Engineer: The target is mouse lymphocyte antigen 6I: ERAQGLECYQCYGVPFETSCPSFTCPYPDGFCVAQEEEFIANSQRKKVKSRSCHPFCPDEIEKKFILDPNTKMNISCCQEDLCNAAVPTGG

The starting antibody Fv, numbered sequentially along each chain, is: VH: QVQLVQSGAEVKKPGSSVKVSCKASGGTFDNFVIHWVRQAPGQGLEWMGGIVIKSGESDYNQRFKGRVTITADESTSTAYMELSSLRSEDTAVYYCARIEYISGLGTAIAYWGQGTLVTVSS VL: DIVMTQTPLSLSVTPGQPASISCRSSQSLLYPDGINRLHWYLQKPGQSPQLLIYFVSNRASGVPDRFSGSGSGTDFTLKISRVEAEDVGVYYCMQMVRLPFTFGQGTKLEIK

Modelled complex:
């Protein structure tokens, strides 16, 4: 285990331009997570991002049973300090 | 109003299979997830698996993998759960359940069928 | 699998008195989007389960405001401010953050 916890950015459902503060992930062997989603609300296309840490990394099929299967959503996980600044494009 | 109507009770012998149907009416069948949950007599609730209706993608509780097949027929708005190699321990009420989308939050199981009693006895 | 532990498993309450049911998970139910995916169901005698509280604290349609939910992470609570006769049944918490989805053991509520 690390002497200090993994550092991740943290913010939930904010505009993409928002600067997110960092925090120490409380989970041993946790993941920094970057999530971006795009949906339609009031006939307008909206895009939001979330940054967090999590004790496990959700897989693609699991997400379809948990989240809205019609929402465009990108999620990625990593285990290096502050690695969740963005979701990698194209995969 | 969303309704889920399941097929009737069944009595089965060990080693056979059962296929329970779940017909959805009201609301839309498109892009919903149907879950299957069972309850043995006097016991709690146990998730068996589910299916994403539009894509046909399914996944199962590992406890049942290899014995459970979940399918759907979009044209009839009907989901099916088939359990094979039945044992007496499979005696239970089998529920189908459907999610609801809650804006800003995601999905939750919101609508339940009436349940189908499957009795496995020699 | 995420283990959901309810306490108490049985509750006998005088009508008009409050009740409280605890649900503890073996792992955090906070999903990466910041939302705890913990739901409560009531199964009345002889009936199918019905959704009572979704996403920790939101009452389902038709659920009286004497029911409330709270908590985050691994510790969640369902409260009934004044128990009535129609509240009898078995209460289950359920996590929907990781497959397989799992329920607590249930808490049977009876009128004393």
């Amino acid at each position: 285990e690390r002497a200090q916890g993994l550092e991740c950015y943290q913010c939930y459902g904010v505009p993409f331009e928002t600067s997110c503060p960092s925090f120490t992930c409380p989970y041993p062997d946790g993941f920094c997570v970057a999530q971006e989603e795009e949906f339609i609300a009031n006939s307008q296309r909206k895009k939001v991002k979330s940054r967090s840490c999590h004790p496990f990394c959700p897989d693609e099929i699991e997400k379809k049973f948990i989240l809205d299967p019609n929402t465009k959503m990108n999620i990625s996980c990593c285990q290096e300090d502050l690695c969740n600044a963005a979701v990698p494009t194209g995969g | 109003q969303v309704q889920l109507v399941q097929s009737g009770a069944e009595v089965k012998k060990p080693g056979s299979s059962v296929k329970v149907s779940c017909k959805a009416s009201g609301g839309t069948f498109d892009n919903f997830v149907i879950h299957w949950v069972r309850q043995a007599p006097g016991q709690g609730l146990e998730w068996m698996g589910g299916i994403v209706i539009k894509s046909g993608e399914s996944d199962y509780n590992q406890r049942f993998k290899g014995r459970v097949t979940i399918t759907a027929d979009e044209s009839t708005s009907t989901a099916y759960m088939e359990l094979s190699s039945l044992r007496s321990e499979d005696t239970a009420v089998y529920y189908c359940a459907r999610i609801e989308y809650i804006s800003g939050l995601g999905t939750a199981i919101a609508y339940w069928g009436q349940g189908t009693l499957v009795t496995v006895s020699s | 699998d995420i283990v959901m532990t309810q306490t108490p498993l049985s509750l006998s309450v005088t009508p008009g008195q409050p009740a409280s049911i605890s649900c503890r998970s073996s792992q955090s139910l906070l999903y990466p989007d910041g939302i705890n995916r913990l739901h409560w169901y009531l199964q009345k005698p002889g009936q199918s389960p019905q959704l009572l509280i979704y996403f920790v604290s939101n009452r389902a349609s038709g659920v009286p405001d004497r029911f409330s939910g709270s908590g985050s992470g691994t510790d969640f609570t369902l409260k009934i401010s004044r128990v009535e006769a129609e509240d009898v049944g078995v209460y289950y918490c359920m996590q929907m953050v990781r497959l397989p989805f799992t329920f607590g053991q249930g808490t049977k509520l009876e009128i004393k």

Analyst: All structures and binding outcomes here are computed predictions, not measurements.

Engineer: Light-chain F101 rests against target F65 and I66. Would F101->L improve on the starting design?

Analyst: No, it is predicted to be a lateral move, so the parent stays. Leucine makes no steady contact, but heavy-chain N31 gains hydrogen bonds to target P69 and N70, which may compensate.

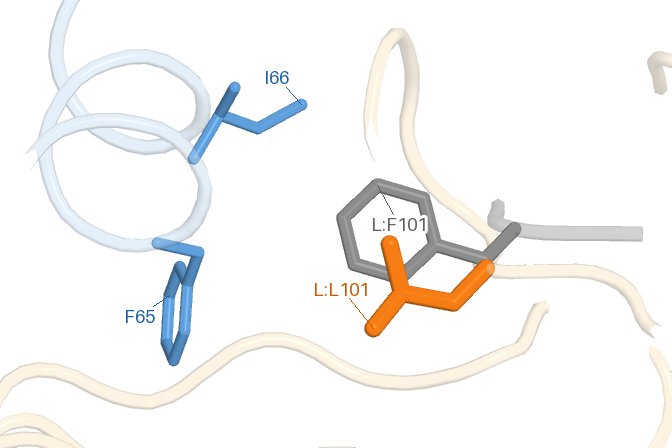
Light-chain F101->L near target F65 and I66, with the old side chain gray, the new one orange and target residues blue. Each close-up shows one of several predicted models, with close polar atoms joined by dashes; a bond that most other predictions lack is treated as absent in the text.

Engineer: Light-chain P32 touches target V33, H54 and I75, and its backbone hydrogen-bonds to S52. How would P32->H change engagement?

Analyst: It weakens predicted engagement and is dropped. Histidine trades target I75 for P58, and its polar ring may suit this largely hydrophobic pocket poorly.

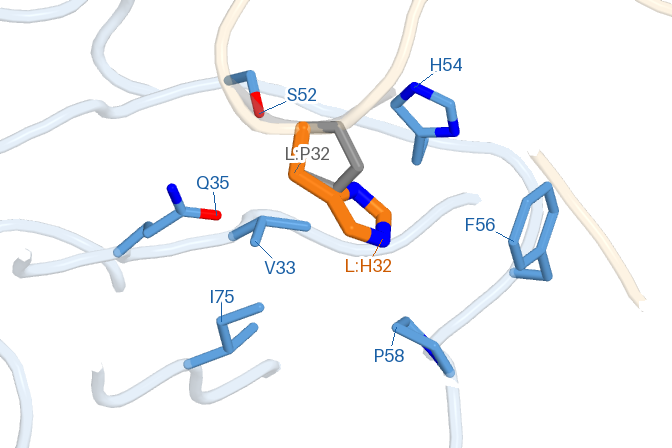
Light-chain P32->H among target V33, H54, P58 and I75.

Engineer: Next is heavy-chain N31->L + Y101->V with light-chain L30->V + Y31->D. On the target, N31 grazes P69 and N70, Y101 touches D68, the L30 backbone bonds to H54, and Y31 contacts P58, I66 and L67. Is binding unchanged?

Analyst: No, predicted binding falls sharply, so the parent stays. No reliable pose emerges. Placing aspartate against hydrophobic residues may be costly, but no replacement is isolated.

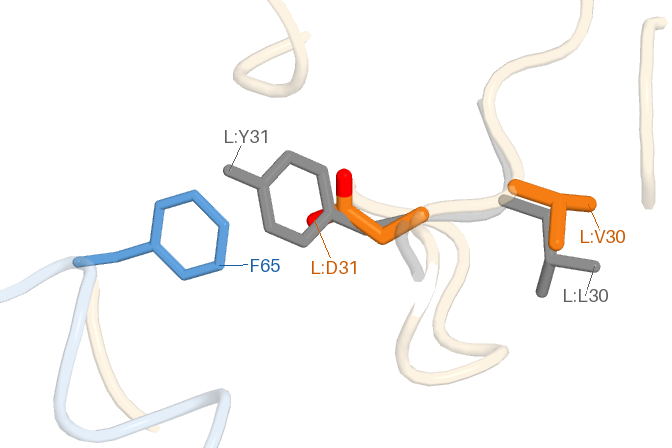
Light-chain Y31->D + L30->V with target F65, the old binder overlaid on the new pose.

Engineer: Back at light-chain P32, beside target V33, H54 and I75, could P32->F weaken the interaction?

Analyst: Unlikely; it is predicted to strengthen it, and this design becomes the parent. Phenylalanine keeps those contacts and adds target F56 and P58, though the S52 bond goes. A large nonpolar ring probably fills the pocket better than proline or histidine.

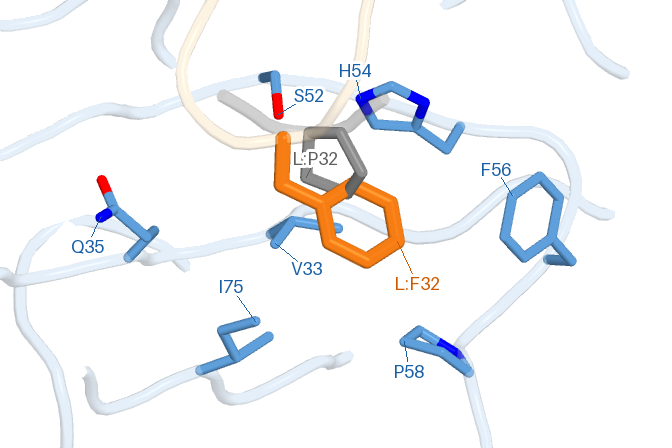
Light-chain P32->F among target V33, H54, F56, P58 and I75.

Engineer: Light-chain D33 lies near target E37, another negative charge. Tighter or looser after D33->N?

Analyst: Tighter in the prediction, making this the parent. Asparagine only brushes target Y12, Q35, E37 and S50, so relief of repulsion is the likely reason. Light-chain R37 also gains a hydrogen bond to the target's I66 backbone.

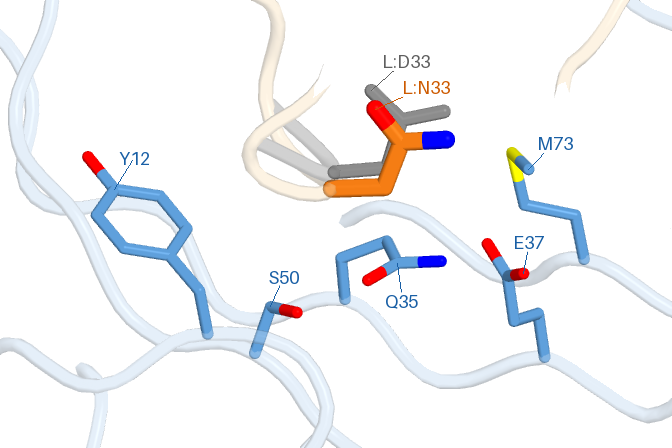
Light-chain D33->N near target Y12, Q35, E37 and S50.

Engineer: Consider heavy-chain S58->T with light-chain Y31->F + V97->L + F101->Y. On the target, S58 grazes F65, Y31 touches F56, I66 and L67, V97 meets F56, and F101 meets F65 and I66. Does binding go down?

Analyst: No, predicted binding stays about level, and the parent is kept. Light-chain Y101 bonds to the target's F65 backbone, but light-chain F31 loses target F56 and heavy-chain T107 loses its bond to target I66. Gains and losses may cancel.

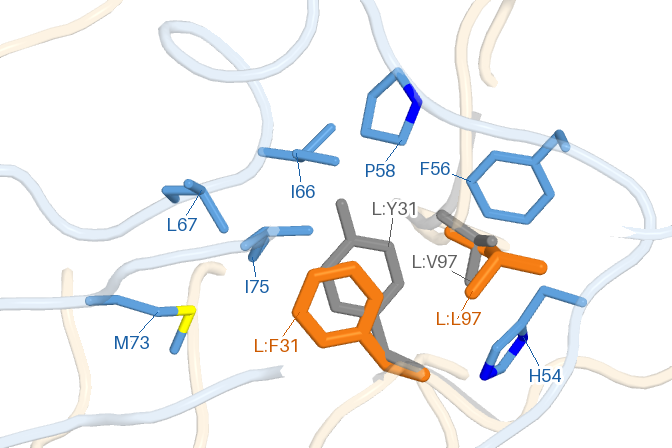
Light-chain Y31->F + V97->L near target F56, I66 and L67.

Engineer: Heavy-chain S58 only skims target F65. Would S58->T alone improve on the parent?

Analyst: No, it is a sideways step in the model and is not kept. Threonine merely brushes target I61 and F65, probably too peripheral for an added methyl to matter.

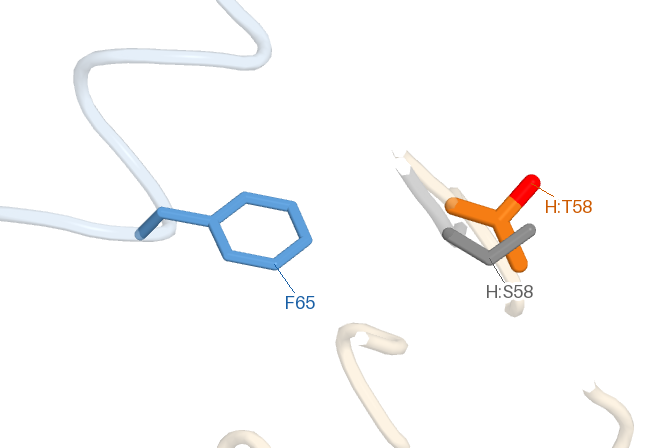
Heavy-chain S58->T beside target F65.

Engineer: Now heavy-chain N31->Y + S103->I + T107->F with light-chain V97->I. On the target, N31 touches P69, S103 grazes I40, T107 bonds to the I66 backbone, and V97 meets F56. How does engagement change?

Analyst: Predicted engagement weakens greatly, and the parent stays. Added bulk may crowd the interface, but without a trustworthy pose, contacts cannot explain the result.

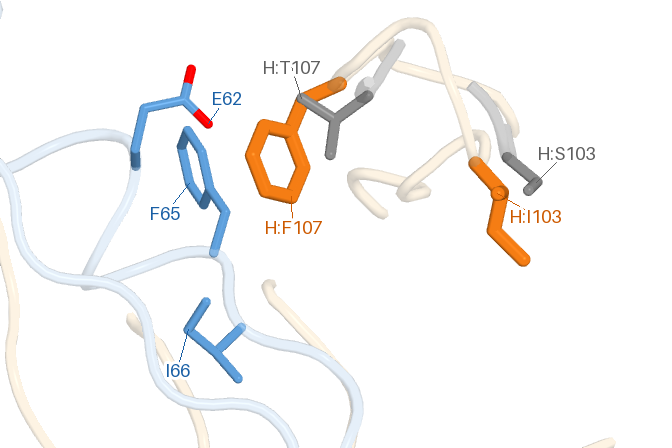
Heavy-chain T107->F + S103->I with target E62, F65 and I66, the old binder overlaid on the new pose.

Engineer: Take heavy-chain I51->L + G104->I with light-chain Y31->S + F32->T. I51 skims target F65, G104 has no steady partner, Y31 touches target F56, I66 and L67, and F32 fills the pocket around target V33. Does binding hold steady?

Analyst: No, computed binding drops steeply, so the parent remains. The pose is uncertain. Losing both aromatic rings is a plausible cause, though the heavy-chain replacements could contribute.

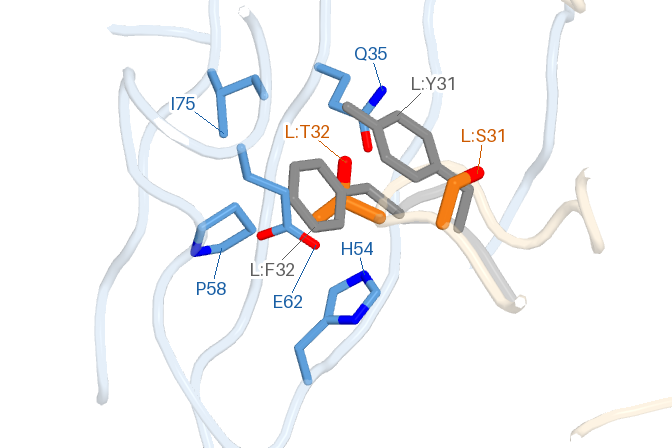
Light-chain F32->T + Y31->S with target H54, P58 and I75, the old binder overlaid on the new pose.

Engineer: Next is heavy-chain D59->I + Y101->I + T107->Y with light-chain R37->M. On the target, D59 touches F65, Y101 meets D68 and P69, and both T107 and R37 bond to the I66 backbone. Could this weaken the interaction?

Analyst: Yes, the predicted loss is large, and the parent stays. Heavy-chain Y107 spreads across target F65 through P69, but M37 loses the arginine's bond, and light-chain contacts with target F56 and I75 thin out. The bulky tyrosine may displace the light chain, though its effect is not isolated.

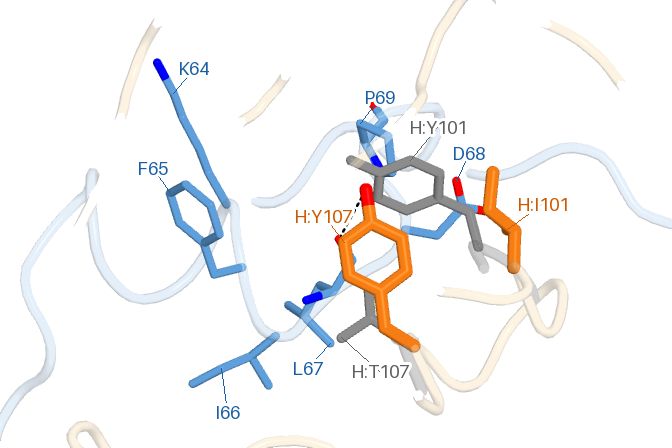
Heavy-chain T107->Y + Y101->I along target K64 through P69.

Engineer: Heavy-chain Y101 lies against target D68 and P69. Tighter or looser after Y101->W?

Analyst: Neither, really, by prediction, so the parent stands. Tryptophan keeps those contacts and adds a hydrogen bond to the target's L67 backbone. Either aromatic seems adequate.

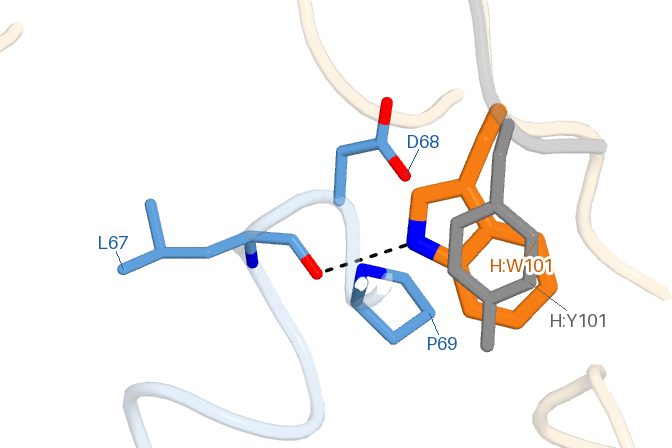
Heavy-chain Y101->W beside target L67, D68 and P69.

Engineer: Heavy-chain G104 has no lasting target contact. Does binding go down after G104->Y?

Analyst: Yes, modelled binding falls, and the replacement is dropped. Tyrosine reaches target F39, so contacts do not explain the loss. The loop may need glycine's flexibility.

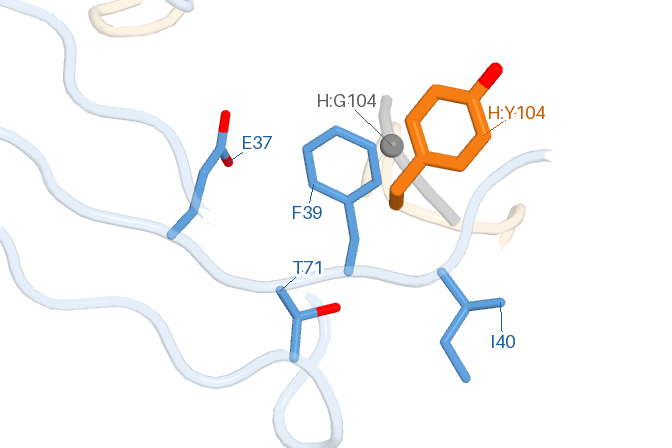
Heavy-chain G104->Y near target E37, F39, I40 and T71.

Engineer: Consider heavy-chain V33->I + S55->D + S58->T with light-chain Y31->F. V33 touches target F65, S58 grazes it, S55 has no steady partner, and Y31 meets target F56, I66 and L67. Would this improve on the parent?

Analyst: Yes, a slight predicted improvement, and it becomes the parent. D55 forms a salt bridge with target K64, I33 keeps target F65, and F31 loses target F56. The new charge pair may explain the gain, but no design tests it alone.

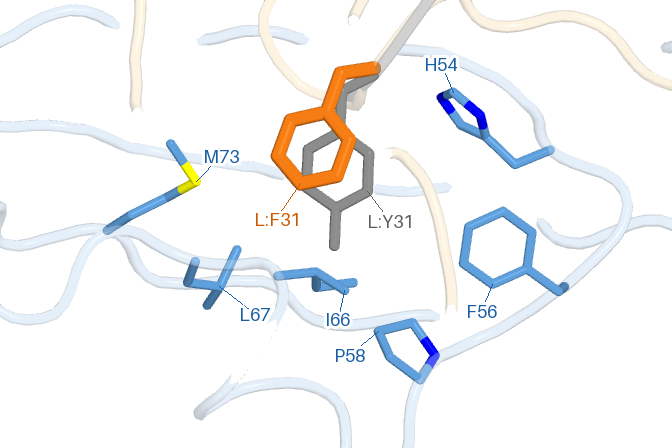
Light-chain Y31->F near target F56, I66 and L67.

Engineer: Light-chain F31 now touches target I66 and L67. How would F31->Y change engagement?

Analyst: Predicted engagement is essentially unchanged, so F31 stays. Tyrosine regains target F56, and heavy-chain T107 again bonds to target I66, yet the hydroxyl appears dispensable.

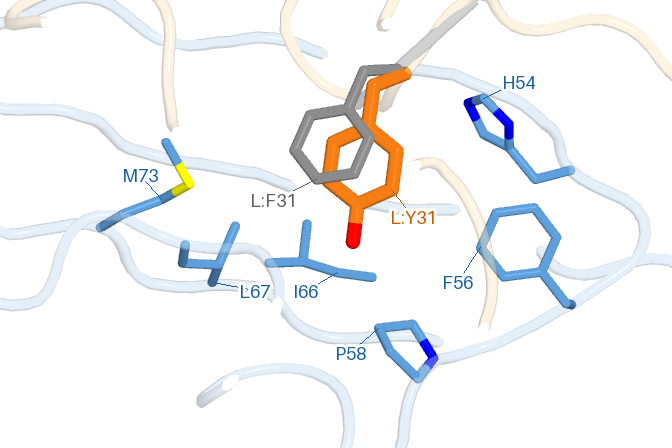
Light-chain F31->Y near target F56, I66 and L67.

Engineer: Which design is best overall?

Analyst: The one with light-chain Y31->F + P32->F + D33->N and heavy-chain V33->I + S55->D + S58->T. It is predicted to bind far better than the start, with a confidently modelled interface: VH: QVQLVQSGAEVKKPGSSVKVSCKASGGTFDNFIIHWVRQAPGQGLEWMGGIVIKDGETDYNQRFKGRVTITADESTSTAYMELSSLRSEDTAVYYCARIEYISGLGTAIAYWGQGTLVTVSS VL: DIVMTQTPLSLSVTPGQPASISCRSSQSLLFFNGINRLHWYLQKPGQSPQLLIYFVSNRASGVPDRFSGSGSGTDFTLKISRVEAEDVGVYYCMQMVRLPFTFGQGTKLEIK

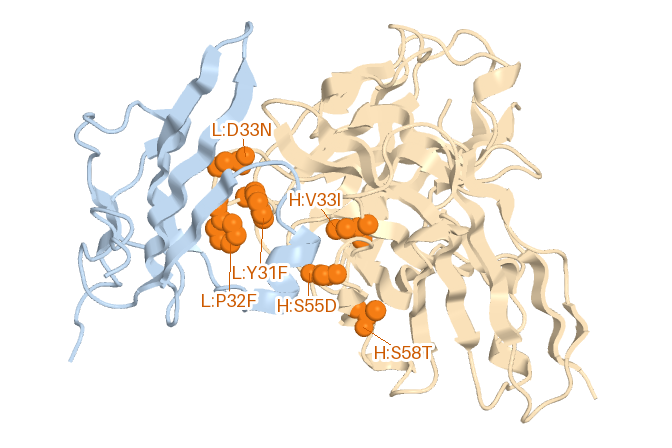
The final complex, with the target pale blue, the binder pale orange and side chains that differ from the start as orange spheres.

Engineer: What does this target want from a binder?

Analyst: The predictions most clearly favor a nonpolar aromatic at light-chain 32, against target V33, H54, F56, P58 and I75, and a neutral residue at light-chain 33, near target E37. Either phenylalanine or tyrosine suits light-chain 31, over target I66 and L67.

Along the target's helix, heavy-chain I33 and V52 and light-chain L99 provide hydrophobic cover for F65. Heavy-chain D55 and E57 pair with target K64, light-chain R98 pairs with target E62, and light-chain R37 bonds to the target's I66 backbone.

The predictions disfavor histidine at light-chain 32, aspartate at light-chain 33 and tyrosine at heavy-chain 104. Less certainly, since these came only in combinations, they argue against small polar residues at light-chain 31 and 32 and bulky aromatics at heavy-chain 107.